Student: The target is an unannotated protein from Glutamicibacter halophytocola, possibly just one domain of it. Its sequence is: MVLGHAFDIPGITVDTHFGRLSRRFEWTKSMDPVKVELEVGELIPQKEWTNLSQRMIWHGRRICHSRKPACGACPLAKICPSVGIGEMDKERAKLLVKTDKDFR

The starting nanobody is: QVQLQESGGGLVQPGGSLRLSCAASGLFDGFSIMSWYRQAPGKERELVATTFIIGGTTQYADSVKGRFTISRDNAKNTVSLQMNSLKPEDTAVYYCNLEEFYGLPAENYWGQGTQVTVSS

Predicted structure:
Amino acid sequence: MVLGHAFDIPGITVDTHFGRLSRRFEWTKSMDPVKVELEVGELIPQKEWTNLSQRMIWHGRRICHSRKPACGACPLAKICPSVGIGEMDKERAKLLVKTDKDFR
Amino acid sequence: QVQLQESGGGLVQPGGSLRLSCAASGLFDGFSIMSWYRQAPGKERELVATTFIIGGTTQYADSVKGRFTISRDNAKNTVSLQMNSLKPEDTAVYYCNLEEFYGLPAENYWGQGTQVTVSS
């Protein structure tokens, strides 16, 4: 993950989940974590940055997977410009959703 | 708890315009979406327009594309719906909705609704 000068200038934690989701939401087109941080930071109020990172990572791990995202089970399907790149069947998508128990 | 309050409804002639506003109060997660729904008498509630609270992504029902614009003012925690070229078919109670995806299950909040009537 790449952060700018976090102590004096708050930054967004950009990991692979954050980068992937930011591109899927069309907040950025960049593959460069530094550019992703800057471009998304212009869209998002600073007070939201820490929670946003946590929410994006969580969503990416559970639902919006790198391979075959569970779009049919995604609560953001109605807003997501990338809906349909993954599994759209509601029942098959539910089988792809991961929970905390899946990390045993 | 989050509370939502709509305003800006009223009576307007066909072809006219209205601007609805939805004020959100209380603490809520920015990883959320706000939407406008509408319900005409005897019909199911339908989605009209949706926006990400913290991003710029928006979506519209086909029936309103090009006529309605959803916008947000994050400093005031408000979401507005600019409705142009109104038709009698747009007559409905319009509801503001906030969905939080923080945790499971997702939280849903609804306003009380504001009446829009498009009539000669």

Where is the site?

Tutor: It spans several helices and loops, with hydrophobic residues such as F25, W27, L76 and I79 and charged ones such as R55 and K78. The structures and the direction of each binding change are computed, with no confirmation by measurement. Numbering is sequential along each chain. Edited positions belong to the binder, and the residues they contact belong to the target.

Student: What happens with F to I at position 52 and Y to F at position 102?

Tutor: In CDR2, F52 lies against F25, W27, L76 and I79, while Y102 in CDR3 rests on R55. The candidate scores far below the start. It has no reliable pose, so contacts cannot explain the drop.

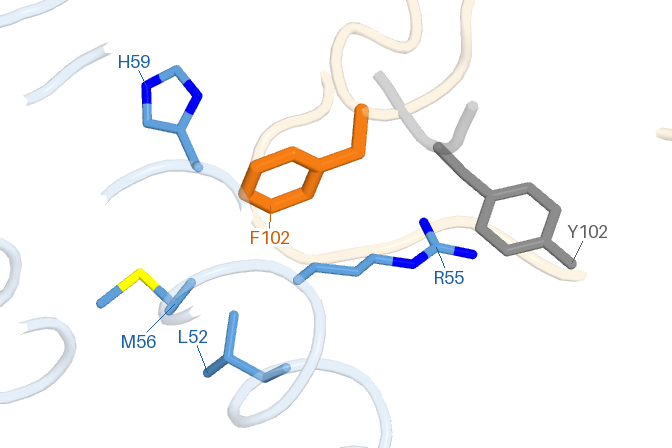
Y to F at position 102 near target R55 and H59, with old side chains gray, new ones orange and target residues blue. Each close-up shows one of several predicted models, with close polar atoms joined by dashes; the text goes by what most predictions agree on, which may be fewer bonds.

Student: And S to W at position 35 with Q to I at position 59?

Tutor: S35 in CDR1 grazes K78, and Q59 in CDR2 meets I79. This ranks lower. W35 reaches K78, but I59 makes little contact, the pose shifts, and binder Y37 loses its hydrogen bond to K78. Tryptophan may be too bulky here.

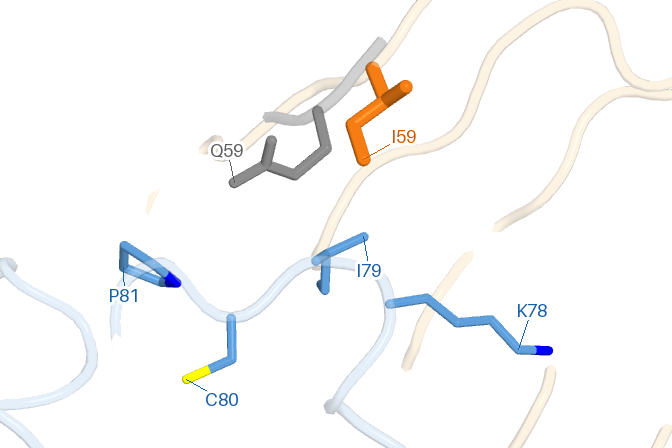
Q to I at position 59 near target K78 and I79.

Student: What about D to Y at position 29 and F to V at position 31, in CDR1?

Tutor: D29 forms a salt bridge with R55, and F31 touches F25, R55, M56 and L76. The result is a predicted loss. Y29 leans on E48 instead, and V31 retains only M56 and L76. Either lost charge pairing or reduced packing could be responsible.

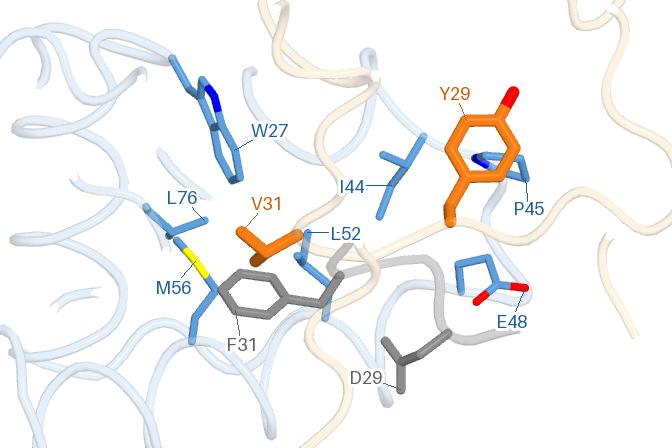
D to Y at position 29 and F to V at position 31 near target E48, M56 and L76.

Student: How does F to V at position 101 fare?

Tutor: This CDR3 ring sits on P75 and L76. The candidate is predicted to bind more tightly and becomes the running best. Valine keeps both partners, and binder T50 now reaches K78, so a smaller side chain may let the binder settle more comfortably.

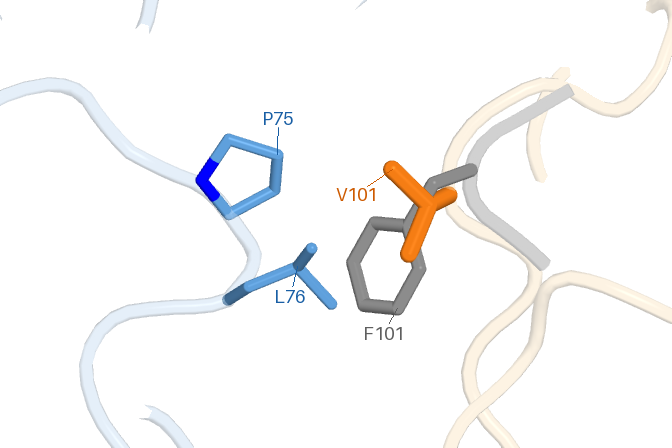
F to V at position 101 beside target P75 and L76.

Student: And T to G at position 57?

Tutor: T57 in CDR2 hydrogen-bonds to W27 and the F25 backbone, and touches I79 and P81. The edit comes out behind in the prediction. Glycine only brushes I79, and losing both hydrogen bonds probably matters.

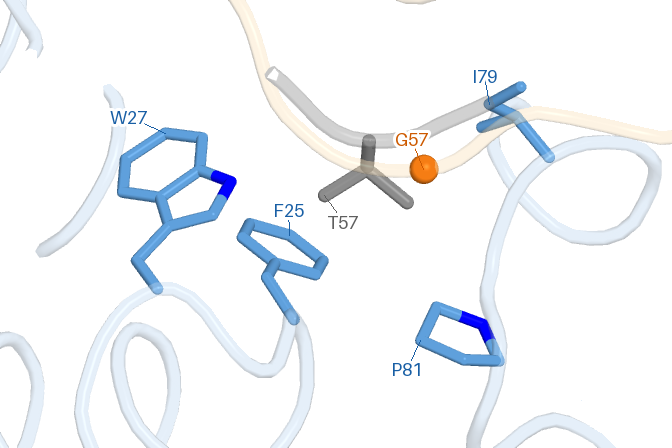
T to G at position 57 near target F25, W27 and I79.

Student: What does D to G at position 29 do?

Tutor: In the running best, D29 hydrogen-bonds to N51 and pairs with R55. The candidate is predicted to bind more weakly. Glycine loses both interactions, and new contacts nearby apparently cannot replace the carboxylate.

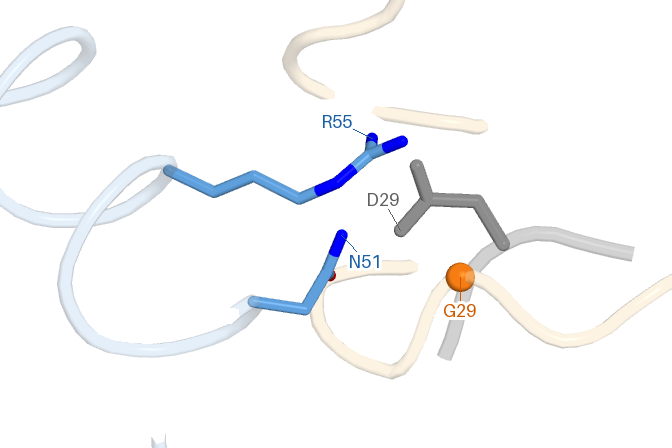
D to G at position 29 near target N51 and R55.

Student: How about T to S at position 50 with Y to F at position 102?

Tutor: T50 in CDR2 contacts K78 and I79. Y102 lies along R55, W58 and H59, hydrogen-bonding to H59 and, through its backbone, to R55. The pair scores below the running best. S50 hardly reaches its partners, and F102 loses W58 and both hydrogen bonds. Either edit could account for it.

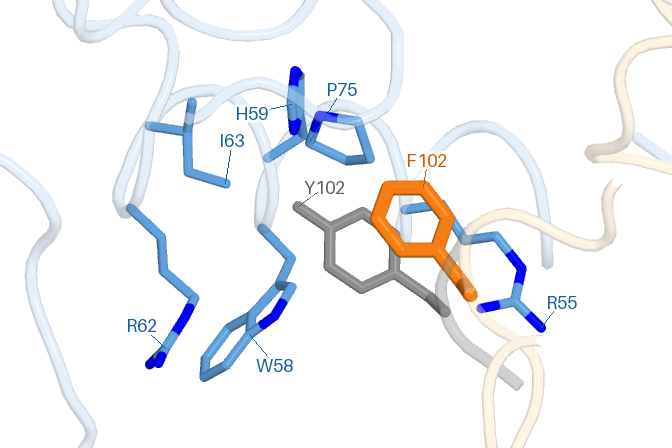
Y to F at position 102 near target R55, W58 and H59.

Student: And F to D at position 31 with E to D at position 99?

Tutor: F31 covers L52, R55, M56 and L76, and E99 in CDR3 pairs with K78. There is a large predicted loss. D99 keeps its salt bridge and D31 gains one to R55, but the ring's packing is gone. A charge probably suits this largely hydrophobic patch poorly.

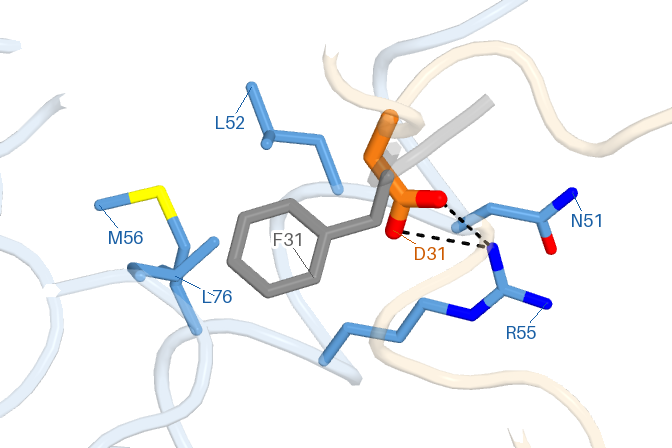
F to D at position 31 near target R55, M56 and L76.

Student: What of T to V at position 58 and Y to N at position 102?

Tutor: T58 in CDR2 skims I79, and Y102 spans R55, W58 and H59. The candidate ranks about level, so the running best stays. V58 remains peripheral and N102 just hydrogen-bonds to R55, suggesting that the ring is dispensable.

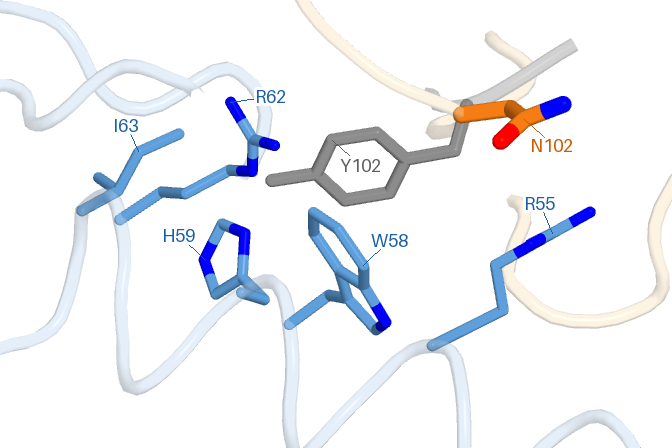
Y to N at position 102 near target R55, W58 and H59.

Student: And G to V at position 30 with T to N at position 57?

Tutor: G30 in CDR1 grazes E48 and N51, while T57 bonds to F25 and W27. This scores above the running best and replaces it. V30 adds packing against E48, and N57 preserves both hydrogen bonds. The extra surface may help, though the edits are not tested separately.

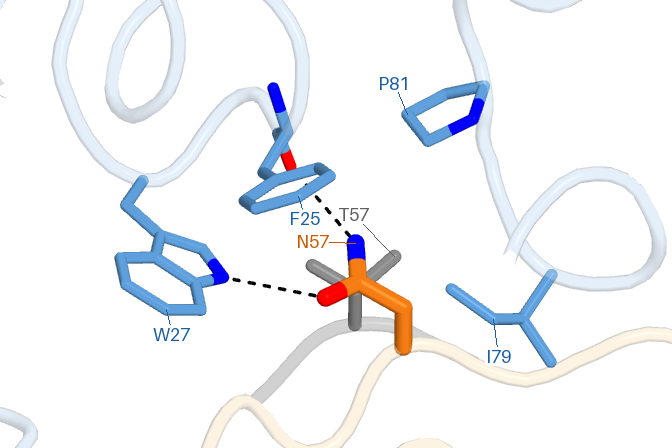
T to N at position 57 near target F25, W27 and I79.

Student: What happens with F to M at position 31?

Tutor: F31 now touches L52, R55, M56, H59 and L76. The edit brings a predicted loss. Methionine holds only R55 and M56, so this patch seems to prefer a broad ring to a flexible hydrophobic chain.

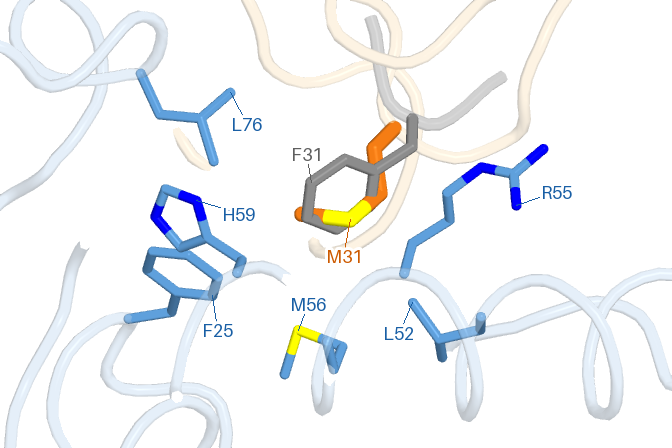
F to M at position 31 near target R55, M56 and L76.

Student: How about G to A at position 55 and G to P at position 56?

Tutor: In CDR2, G55 brushes W27 and I44, and G56 has no lasting partner. The pair comes out ahead in the prediction and is carried forward. Both new residues meet W27, and P56 also reaches L43. They plausibly cover hydrophobic surface while stiffening the loop.

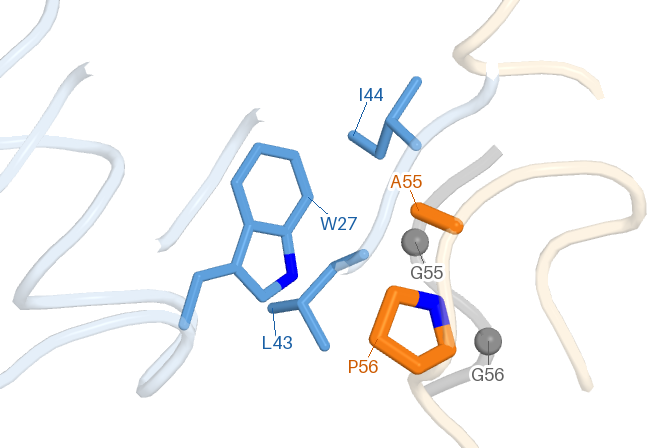
G to A at position 55 and G to P at position 56 near target W27 and L43.

Student: And I to F at position 33 with F to Y at position 52?

Tutor: I33 in CDR1 contacts L76, K78 and I79, and F52 contacts F25, L76 and I79. The candidate ranks far lower. F33 keeps its partners, but Y52 retains only I79, and binder S35 and Y37 lose their hydrogen bonds to K78. Added bulk or a poorly placed hydroxyl may spoil the fit.

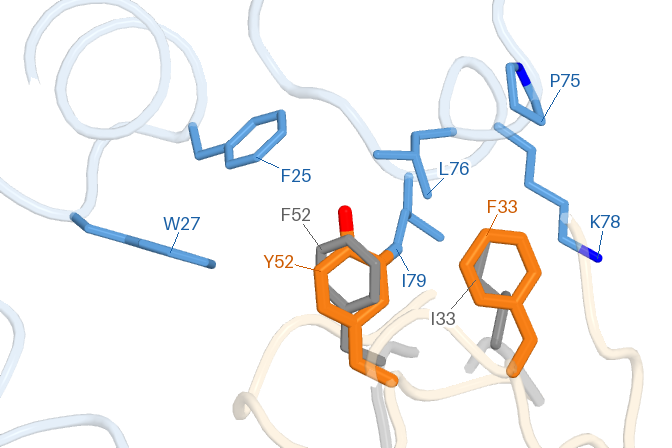
I to F at position 33 and F to Y at position 52 near target F25, L76 and I79.

Student: What about S to N at position 35 and P to T at position 56?

Tutor: S35 hydrogen-bonds to K78, and P56 rests on W27 and L43. This is predicted to bind much more weakly. N35 loses the bond and T56 has no stable contact, so both may contribute.

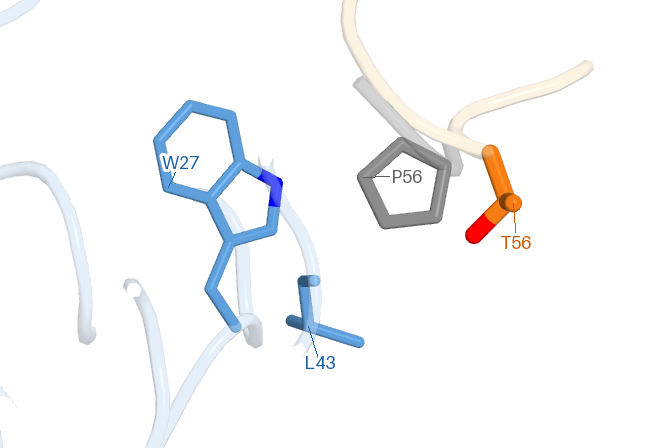
P to T at position 56 near target W27 and L43.

Student: And N to S at position 57 with E to S at position 99?

Tutor: N57 bonds to F25 and W27, and E99 pairs with K78. The prediction is essentially unchanged, and neither edit is kept. S57 still bonds to W27, while S99 loses the salt bridge. A new hydrogen bond from binder N97 to K78 may compensate.

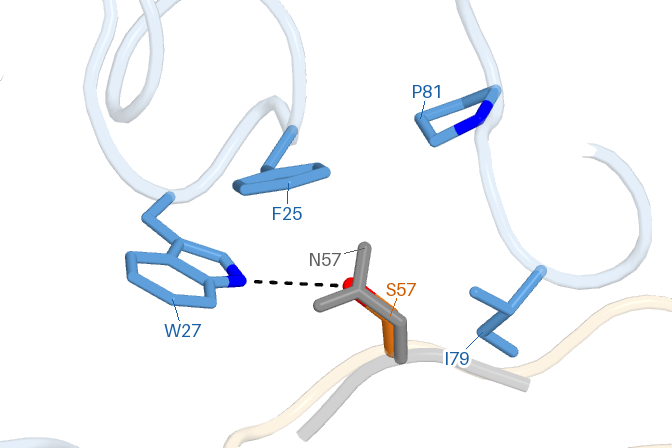
N to S at position 57 near target F25 and W27.

Student: How do D to N at position 29 and P to E at position 56 fare?

Tutor: D29 engages N51 and R55, and P56 meets W27 and L43. The candidate scores far below the running best. Neutral N29 scarcely touches R55, and E56 finds no firm partner. Losing both a salt bridge and hydrophobic packing is the likely cause.

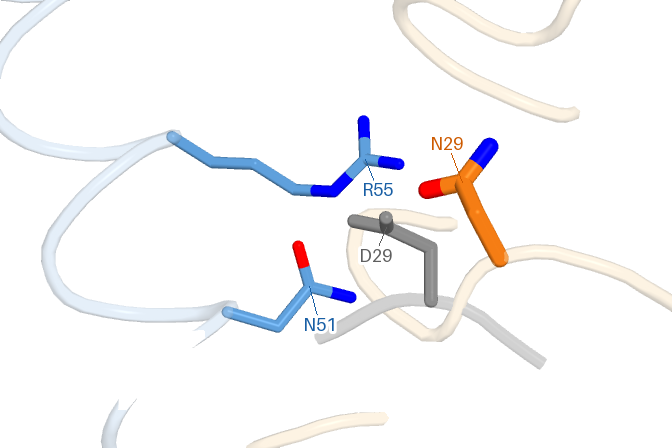
D to N at position 29 near target N51 and R55.

Student: What of F to P at position 28 and V to F at position 101?

Tutor: F28 in CDR1 has no consistent contact, and V101 sits on P75 and L76. This falls behind in the prediction. P28 also stays clear of the target, while F101 keeps both partners and adds a backbone hydrogen bond to R55. The outcome agrees with the earlier preference for valine, though proline could contribute.

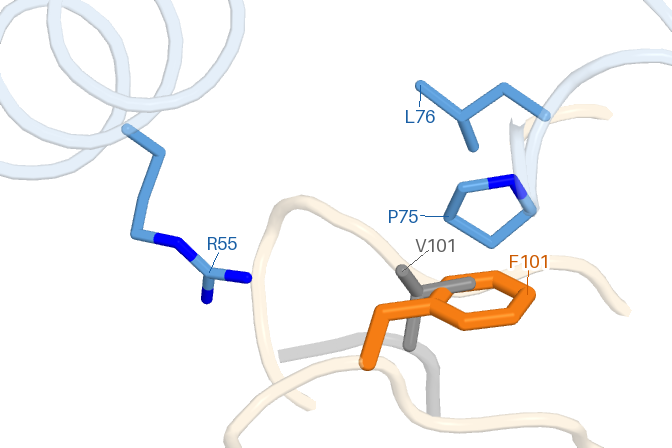
V to F at position 101 near target R55, P75 and L76.

Student: And Y to R at position 102 with P to H at position 105?

Tutor: Y102 lies along R55, W58 and H59, while P105 in CDR3 has no regular partner. The pair gives a predicted gain and is kept. R102 makes no lasting contact and H105 only grazes P75, so their own contacts don't explain it. New hydrogen bonds from binder N97 to K78 and from the binder V101 backbone to R55 may help.

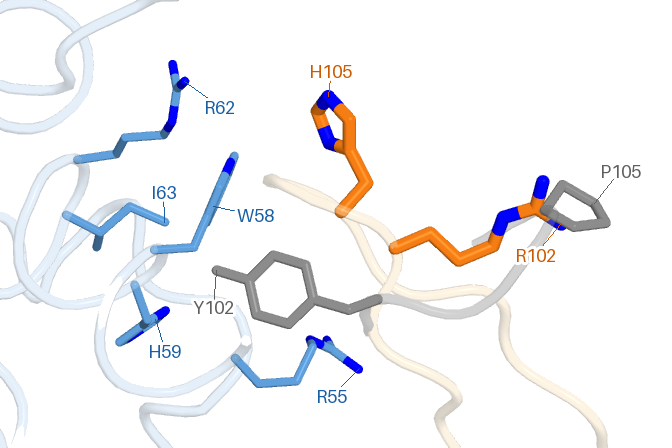
Y to R at position 102 and P to H at position 105 near target R55, W58 and H59.

Student: Which design is best overall?

Tutor: That candidate, which ranks far higher than the start and has a confidently predicted interface. It carries V30, A55, P56, N57, V101, R102 and H105: QVQLQESGGGLVQPGGSLRLSCAASGLFDVFSIMSWYRQAPGKERELVATTFIIAPNTQYADSVKGRFTISRDNAKNTVSLQMNSLKPEDTAVYYCNLEEVRGLHAENYWGQGTQVTVSS

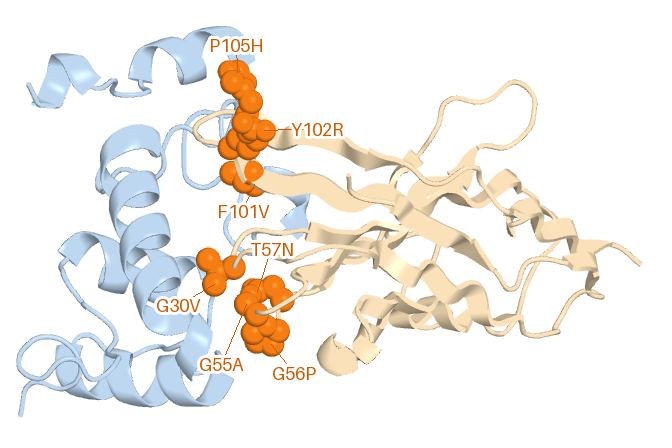
The final complex, with the target pale blue, the binder pale orange and side chains that differ from the start as orange spheres.

Student: So what does this target want from a binder?

Tutor: The predictions favor an acidic residue at binder position 29 facing target R55, phenylalanine at 31 over target M56 and L76, and valine at 101 against target P75. They favor a hydrogen-bonding side chain at 57 for target W27. With less certainty, because the edits are paired, they also favor valine at 30, alanine and proline at 55 and 56, and keeping binder I33 and F52 on target L76 and I79.

Target K78 is held by polar partners, binder S35, Y37, N97 and E99, although the salt bridge appears replaceable, as does the ring at 102. The predictions argue against removing the charge at 29, giving up the ring at 31 and using glycine at 57, and more tentatively against enlarging 35 or putting polar side chains at 56.